Target, an adipocyte-like fatty acid-binding protein from Haliotis: MAESQSNADIIKEIRTKFVGKWKMVESNNFEAFLKEMDAPFLARKMVSTMKPDCEISIIDDQVRIYMSAMVKSQEFLFRFGETFDQDMPHGKAKLHPTFVDGKIVFDVDPVDSKHKKHKMIREIKDGKLILTLEAGNTVATRIFERA

Starting design, a 78-residue minibinder: MSKEEKYEKAVEILMEDAKKALKEEPGLSDEDVKELEPIAEKYKKKVLSSDLPFPASPFLVGADDLEEFEKKLEELMQ

A model of the two together, with the target as the first chain:
């Protein structure tokens, strides 16, 4: 049985469960994910030790996910079901955001076909925000608590 | 501290972490590390001057330096 969620219902769920500030408390297998994505040694080492904070908010009818470390950041601003362009670590990509079973799912499709696709999945579990990164057979998780 | 100064400090910290990891890499001598560090320094300077948003800039900037580093690392690790 499939029950369709309206955009308004999805936004209400995002506001209730995801909106807020989140601090990373755990990171598992992230360097292996970067290596699966063919990240070069120096870039991989620079990025793998970062513990960015995450802020999720709603701006008008769009969801904003803001990942910040120190002063530089990455922002995702999107409507579910609408593919958007994003600068990603490996270059420009098209991201397709969906809301499935209470999870924010990004299917990441690099513009340059030489680069590998991956999936970013965000969910709330036991009051924590879990970011799952999937590429090939590699799975990494980054776990956040409310700040 | 300005946004530019905070960014520069962040990149310096991250690069120092990467250099520490290099010194601890199995199969590399202190002399091997000394051969690799100038390439890493060239790369860092390009990241610092980049207009690309983080985290894209570490991966997209200085591709030639990253390739040079990878090739030299492979030679030294053989």
């Amino acid at each position: 049985m499939a029950e369709s969620q309206s955009n308004a219902d999805i936004i209400k769920e995002i506001r209730t469960k995801f909106v807020g500030k989140w601090k990373m408390v755990e990171s598992n297998n992230f360097e292996a994910f970067l290596k699966e994505m063919d990240a070069p040694f120096l870039a991989r080492k620079m990025v793998s030790t970062m513990k960015p904070d995450c802020e999720i908010s709603i701006i008008d009818d769009q969801v904003r996910i803001y990942m910040s470390a120190m002063v530089k950041s990455q922002e995702f601003l999107f409507r579910f079901g609408e593919t958007f362009d994003q600068d990603m670590p490996h270059g420009k990509a098209k991201l397709h955001p969906t809301f499935v079973d209470g999870k924010i799912v990004f299917d990441v499709d690099p513009v340059d076909s030489k680069h590998k696709k991956h999936k970013m999945i965000r969910e709330i579990k036991d009051g924590k925000l879990i970011l799952t990164l999937e590429a090939g057979n590699t799975v990494a998780t980054r776990i956040f608590e409310r700040a | 501290m300005s946004k530019e100064e905070k960014y520069e400090k962040a990149v310096e910290i991250l690069m120092e972490d990467a250099k520490k990891a290099l010194k601890e890499e199995p199969g590399l001598s202190d002399e091997d590390v000394k051969e690799l560090e100038p390439i890493a320094e060239k790369y860092k300077k390009k990241v610092l001057s980049s207009d690309l948003p983080f985290p894209a800039s570490p991966f997209l900037v200085g591709a030639d330096d990253l390739e040079e580093f990878e090739k030299k690392l492979e030679e030294l690790m053989q």

The site centred on a largely nonpolar helical stretch of the target carrying Phe41, Leu42, Met46, Val47 and Met50. Around it lay the loop at Met70 and Val71, the strand at Lys72 and Gln74, and the segment from Asp87 to Gly91. The binder met this surface with three helices and the loop preceding helix 3. All structures and binding outcomes here were predicted by computer, and none was measured.

The modeled complex suggested that histidine in place of Ile13 left binding about the same as in the starting design. Ile13, in binder helix 1, had only grazed target Met70, and histidine found no lasting partner. There was apparently little to lose at this position, and the starting design was retained.

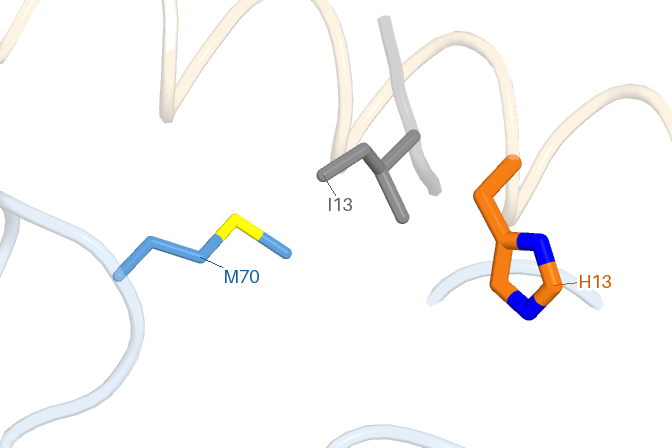
Histidine in place of Ile13 near target Met70, with the old side chain gray, the new one orange and target residues blue. Dashes in these pictures mark polar contacts in a single prediction; the text counts only contacts that most of the models share.

For isoleucine in place of Pro58 together with tryptophan in place of Phe59, the predicted call was no real change in binding. In binder helix 3, Ile58 kept proline's contact with target Val47 and added Ala43 and Met46. Trp59 stayed against target Ala39, Pro89 and His90 and reached Leu34, but left Ala43 and Val47. The pair may simply have redistributed the nonpolar packing, and it was not kept.

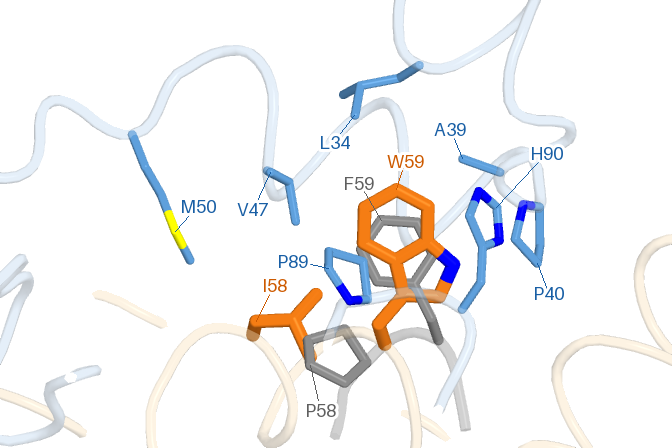
Isoleucine in place of Pro58 and tryptophan in place of Phe59, with target Leu34, Ala39, Val47, Pro89 and His90.

The expected effect of proline in place of Glu70 was much weaker binding. Glu70, in binder helix 3, had rested on target Pro40 and hydrogen-bonded to the backbone of Phe41. With proline, the binder could not be placed reliably. Proline cannot supply that side-chain hydrogen bond, and it may also have strained the helix.

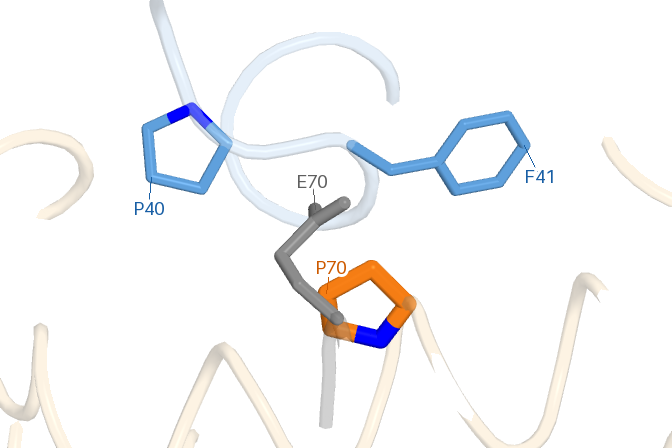
Proline in place of Glu70, with target Pro40 and Phe41.

In simulations, the design with methionine in place of Phe69 and leucine in place of Glu70 was predicted to bind far less favorably than the starting design. No dependable arrangement emerged. The pair removed both an aromatic ring lying against target Phe41 and Leu42 and the glutamate's hydrogen bond, so the cost could not be assigned to either substitution.

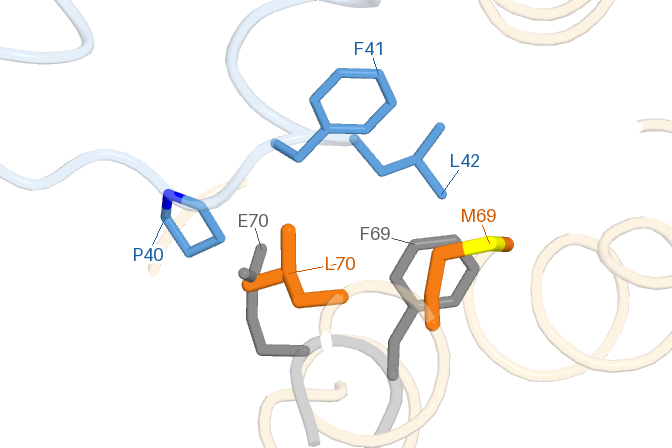
Methionine in place of Phe69 and leucine in place of Glu70, with target Pro40, Phe41 and Leu42.

Modeling suggested that tyrosine in place of Glu70 loosened binding greatly, again leaving the binder's position uncertain. All three replacements for Glu70 lacked its carboxylate, which is well suited to accepting a hydrogen bond from a backbone NH. Loss of the bond to target Phe41 was thus a plausible common cause, and the glutamate stayed.

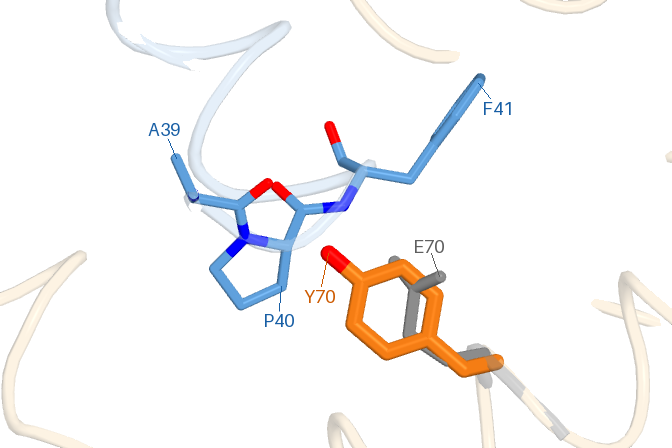
Tyrosine in place of Glu70, laid onto the earlier design's pose, with target Ala39, Pro40 and Phe41.

Valine in place of Ala40 with leucine in place of Phe54 was predicted to do little to binding. Val40, in binder helix 2, touched target Leu42 as alanine had. In the binder's loop, Leu54 did not maintain the ring's contacts with target Met50 and Lys72. The binder shifted, bringing its Leu14 onto target Val71 and its Phe59 onto Met46, which may have offset the losses. The pair was set aside.

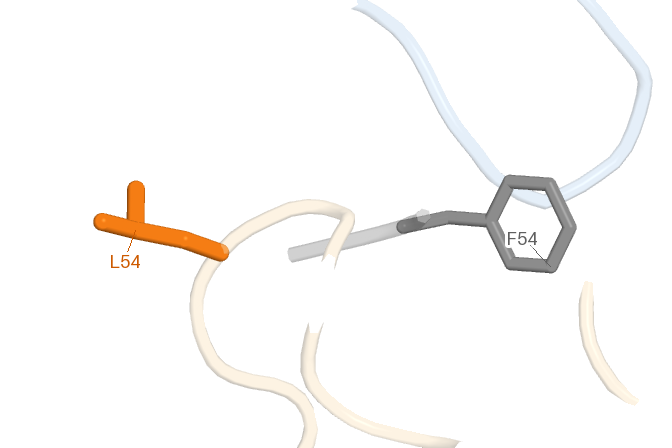
Leucine in place of Phe54, with the old binder laid onto the new pose and no target residue near enough to draw.

With tyrosine in place of Ser50, binding was expected to become much weaker. This binder loop residue had only brushed target Lys72, and the tyrosine design gave no trustworthy complex. So slight a contact did not explain the drop, though a bulky ring might have disturbed the loop's shape.

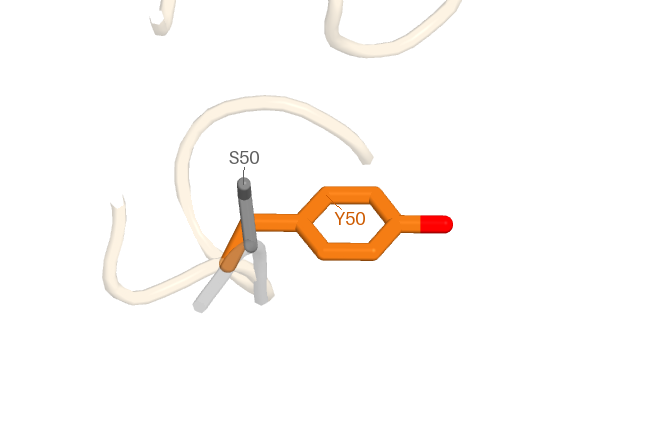
Tyrosine in place of Ser50, with no target residue near enough to draw.

The design with lysine in place of Pro26 and valine in place of Ala40 was predicted to bind more favorably than the starting design. Pro26, in binder helix 1, had made no persistent contact, whereas lysine lay against target Phe41, despite also approaching the positive charges of target Lys35 and Arg44. Val40 still met target Leu42, and binder Leu14 picked up Thr49. Lysine's long hydrocarbon stem may have helped cover Phe41, but neither substitution was tested alone. Both were carried forward in the best design so far.

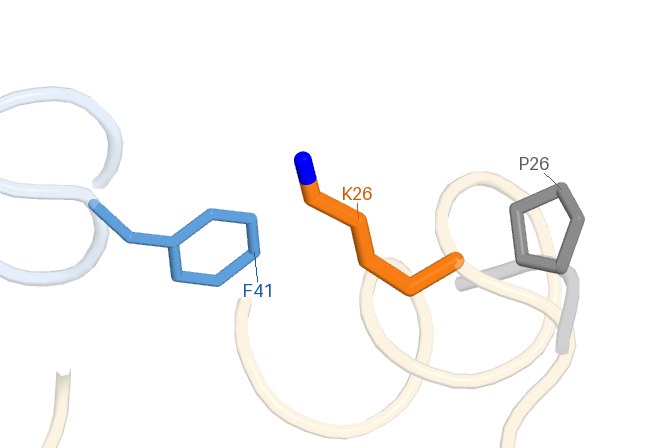
Lysine in place of Pro26, with target Phe41.

The modeled complex indicated that leucine in place of Phe59 left binding essentially unchanged. The smaller side chain held on to target Ala43, Val47 and Pro89 while giving up Ala39 and Pro40. Along with the earlier tryptophan design, this suggested a nonpolar patch tolerant of different shapes. Phe59 was retained.

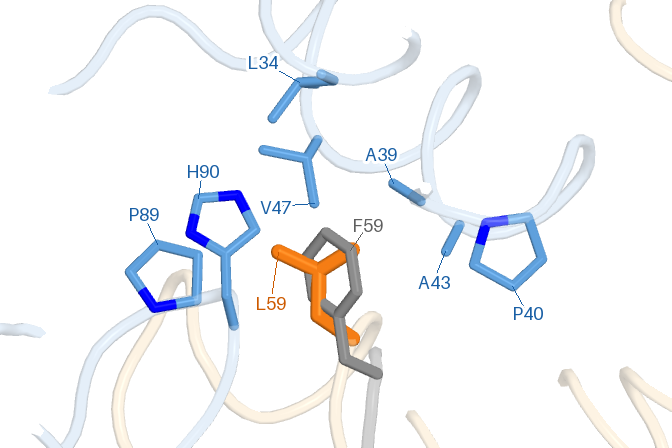
Leucine in place of Phe59, with target Ala39, Pro40, Ala43, Val47 and Pro89.

For valine in place of Leu66, the predicted call was reduced binding. Leucine had reached from binder helix 3 to target Pro40 and Leu42, but valine touched only Pro40, which binder Glu70 now no longer rested on. Valine was probably too short for the space, and its branching near the backbone also suits helices less well. Leu66 stayed.

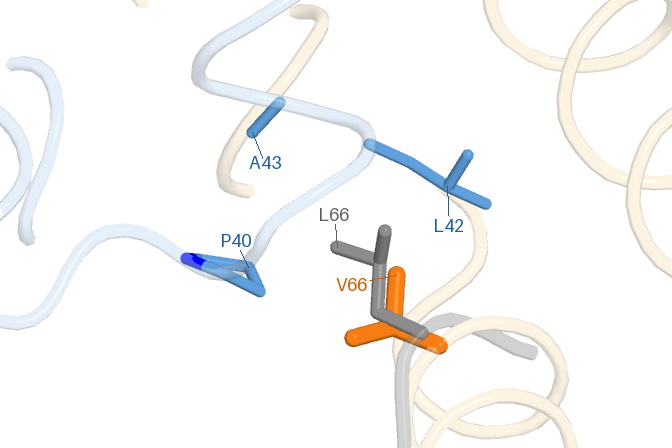
Valine in place of Leu66, with target Pro40, Leu42 and Ala43.

The expected effect of isoleucine in place of Lys44 was much stronger binding. The lysine, in binder helix 2, had no stable partner, while isoleucine settled against target Met46. Helix 1 also adjusted: binder Ile13 and Leu14 met target Met70 and binder Asp17 hydrogen-bonded to Thr49, although binder Tyr7 left Val71 and Lys72. Putting a nonpolar side chain where a charged one had bordered the methionine probably let the surfaces fit more closely. This became the best design so far.

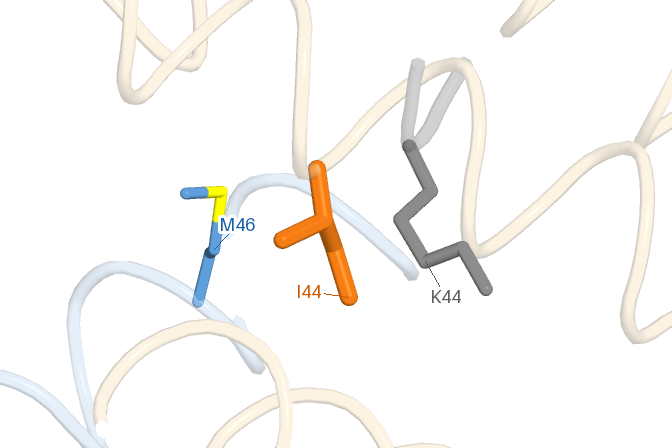
Isoleucine in place of Lys44, with target Met46.

In simulations, methionine in place of Ala56 gave a design predicted to bind about as favorably as the best design so far. Both side chains, in binder helix 3, touched target Asp87 and Met88. The extra length found no new partner and seemed to offer nothing, so alanine remained.

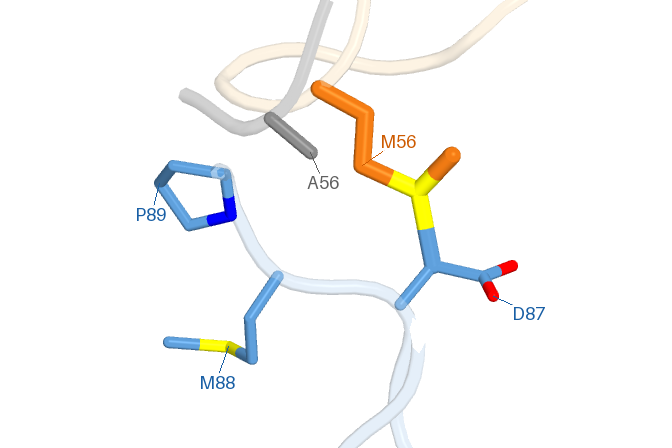
Methionine in place of Ala56, with target Asp87, Met88 and Pro89.

Modeling suggested that alanine in place of Leu14 with methionine in place of Leu60 made little difference to binding. Leu14 had spanned target Met46, Thr49, Met50 and Met70, whereas alanine only skimmed Met46 and Thr49. Met60 touched target Gly91, as leucine had. The contacts did not explain why shedding so much packing cost so little. The pair was not adopted.

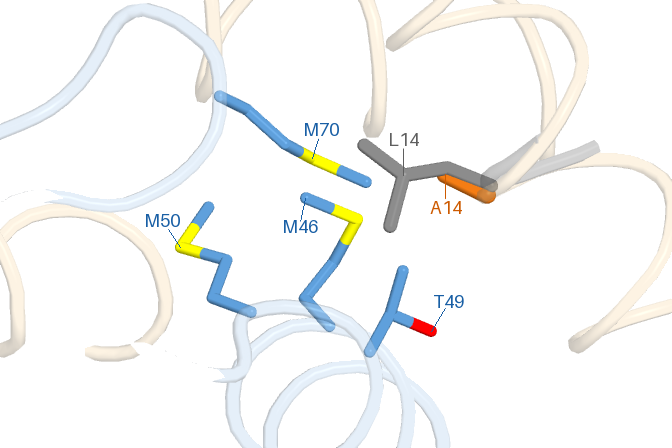
Alanine in place of Leu14, with target Met46, Thr49, Met50 and Met70.

Phenylalanine in place of Pro58 was predicted to enhance binding. Proline had been touching target Ala43, Met46 and Val47, and the ring exchanged Ala43 for Met50. In the binder's loop, Ser50 gained a hydrogen bond to target Lys72 and Leu52 met Asp87. Aromatic rings pack well against methionine, and reaching Met50, which isoleucine had not done in the earlier paired design, may have mattered. Phe58 joined Lys26, Val40 and Ile44 in the best design so far.

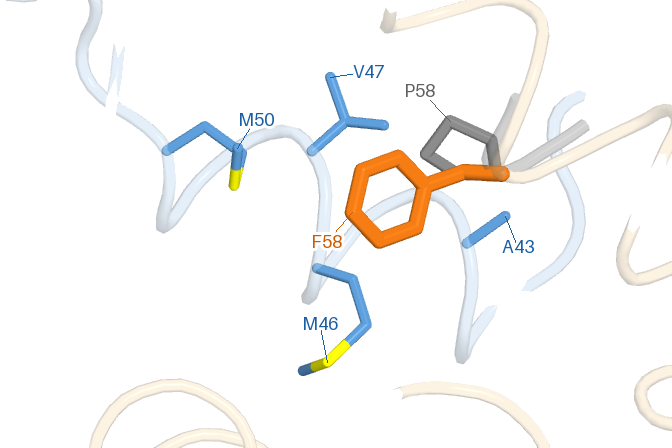
Phenylalanine in place of Pro58, with target Ala43, Met46, Val47 and Met50.

With aspartate in place of Ala56, binding was expected to weaken. Aspartate kept the contacts with target Asp87 and Met88, added Pro89 and hydrogen-bonded to the Met88 backbone, while binder Leu52 lost Asp87. Since uncharged methionine had been tolerated here, the cost of partly burying a carboxylate beside the acidic Asp87 probably outweighed the new bond. Ala56 was kept.

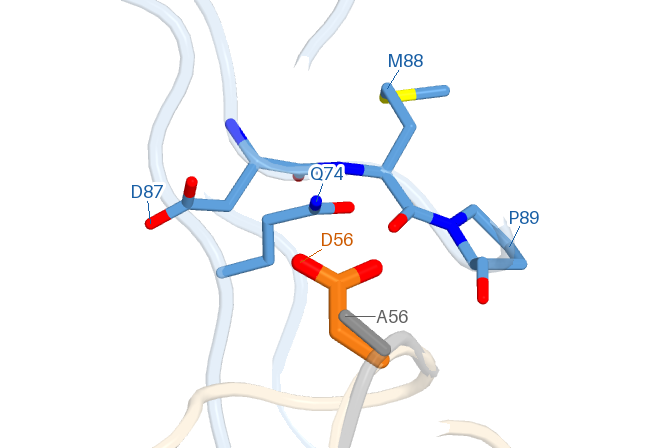
Aspartate in place of Ala56, with target Gln74, Asp87, Met88 and Pro89.

The design with asparagine in place of Leu14 was computed to bind less favorably than the best design so far. Asparagine kept target Met46 but lost Thr49, Met50 and Met70. Lost packing alone was a poor explanation, because alanine had been tolerated, albeit with Met60 and before Phe58 was added. A polar amide among methionines, or asparagine's poor fit in helices, seemed more likely. Leu14 remained.

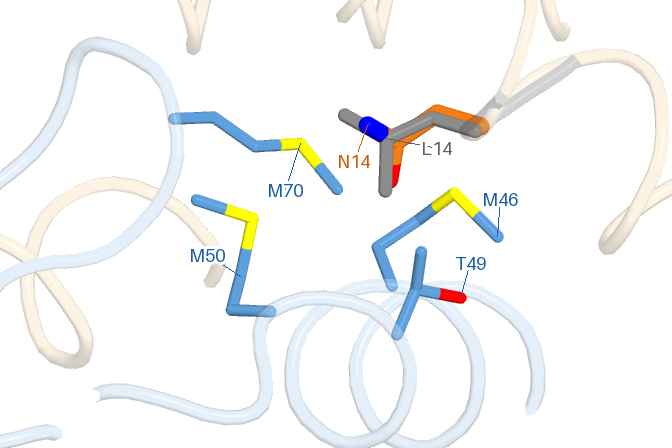
Asparagine in place of Leu14, with target Met46, Thr49, Met50 and Met70.

The modeled complex suggested that aspartate in place of Ser57 did not appreciably change binding. Serine, in binder helix 3, had scarcely reached target Lys72, and aspartate formed a salt bridge with it. Such bridges often repay little more than the cost of displacing water, and binder Leu14 also lost target Met70. The substitution was not kept.

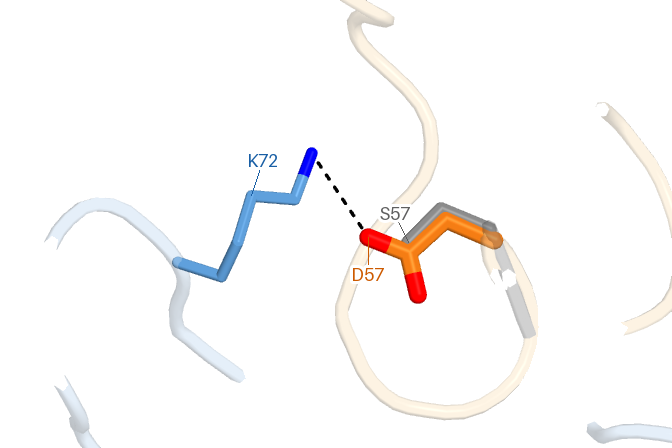
Aspartate in place of Ser57, with target Lys72.

The best design overall carried lysine in place of Pro26, valine in place of Ala40, isoleucine in place of Lys44 and phenylalanine in place of Pro58. It was predicted to bind far better than the starting design, with a confidently modeled interface.

Final design: MSKEEKYEKAVEILMEDAKKALKEEKGLSDEDVKELEPIVEKYIKKVLSSDLPFPASFFLVGADDLEEFEKKLEELMQ

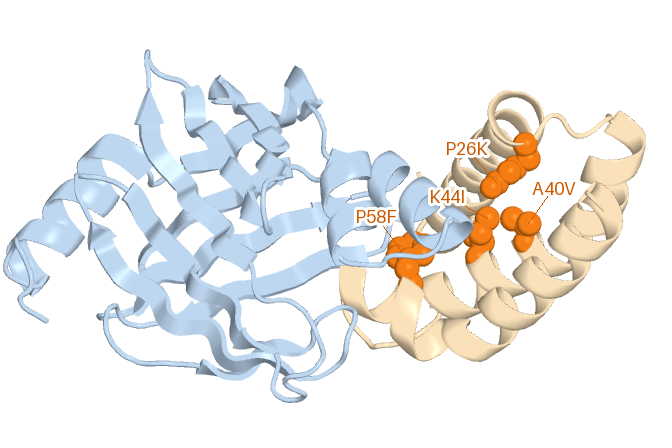
The whole final complex, with the target pale blue, the binder pale orange and the side chains that differ from the start as orange spheres.

The predictions favored, above all, nonpolar cover for target Met46, Val47 and Met50, with isoleucine at binder position 44 and an aromatic ring at 58. Binder Leu14 bridged that patch and target Met70, and a polar replacement there was disfavored. Around target Phe41 and Leu42, the favored arrangement had a full-length leucine at binder position 66, Phe69, and the pair Lys26 and Val40. Binder position 59 accepted several large nonpolar side chains. The binder's loop held the target's strand through hydrogen bonds to Lys72 and a backbone pairing between binder Phe54 and target Ser73.

The predictions argued against bulk at binder position 50, a shorter side chain at 66, and negative charge at 56 beside target Asp87. They also favored leaving binder Glu70 alone, since every design that replaced it fared far worse, although its hydrogen bond was not among the final model's contacts. Added polar bonds from binder positions 56 and 57 brought no predicted gain, and the clearest benefits came from extending nonpolar contact over the target's helical methionines.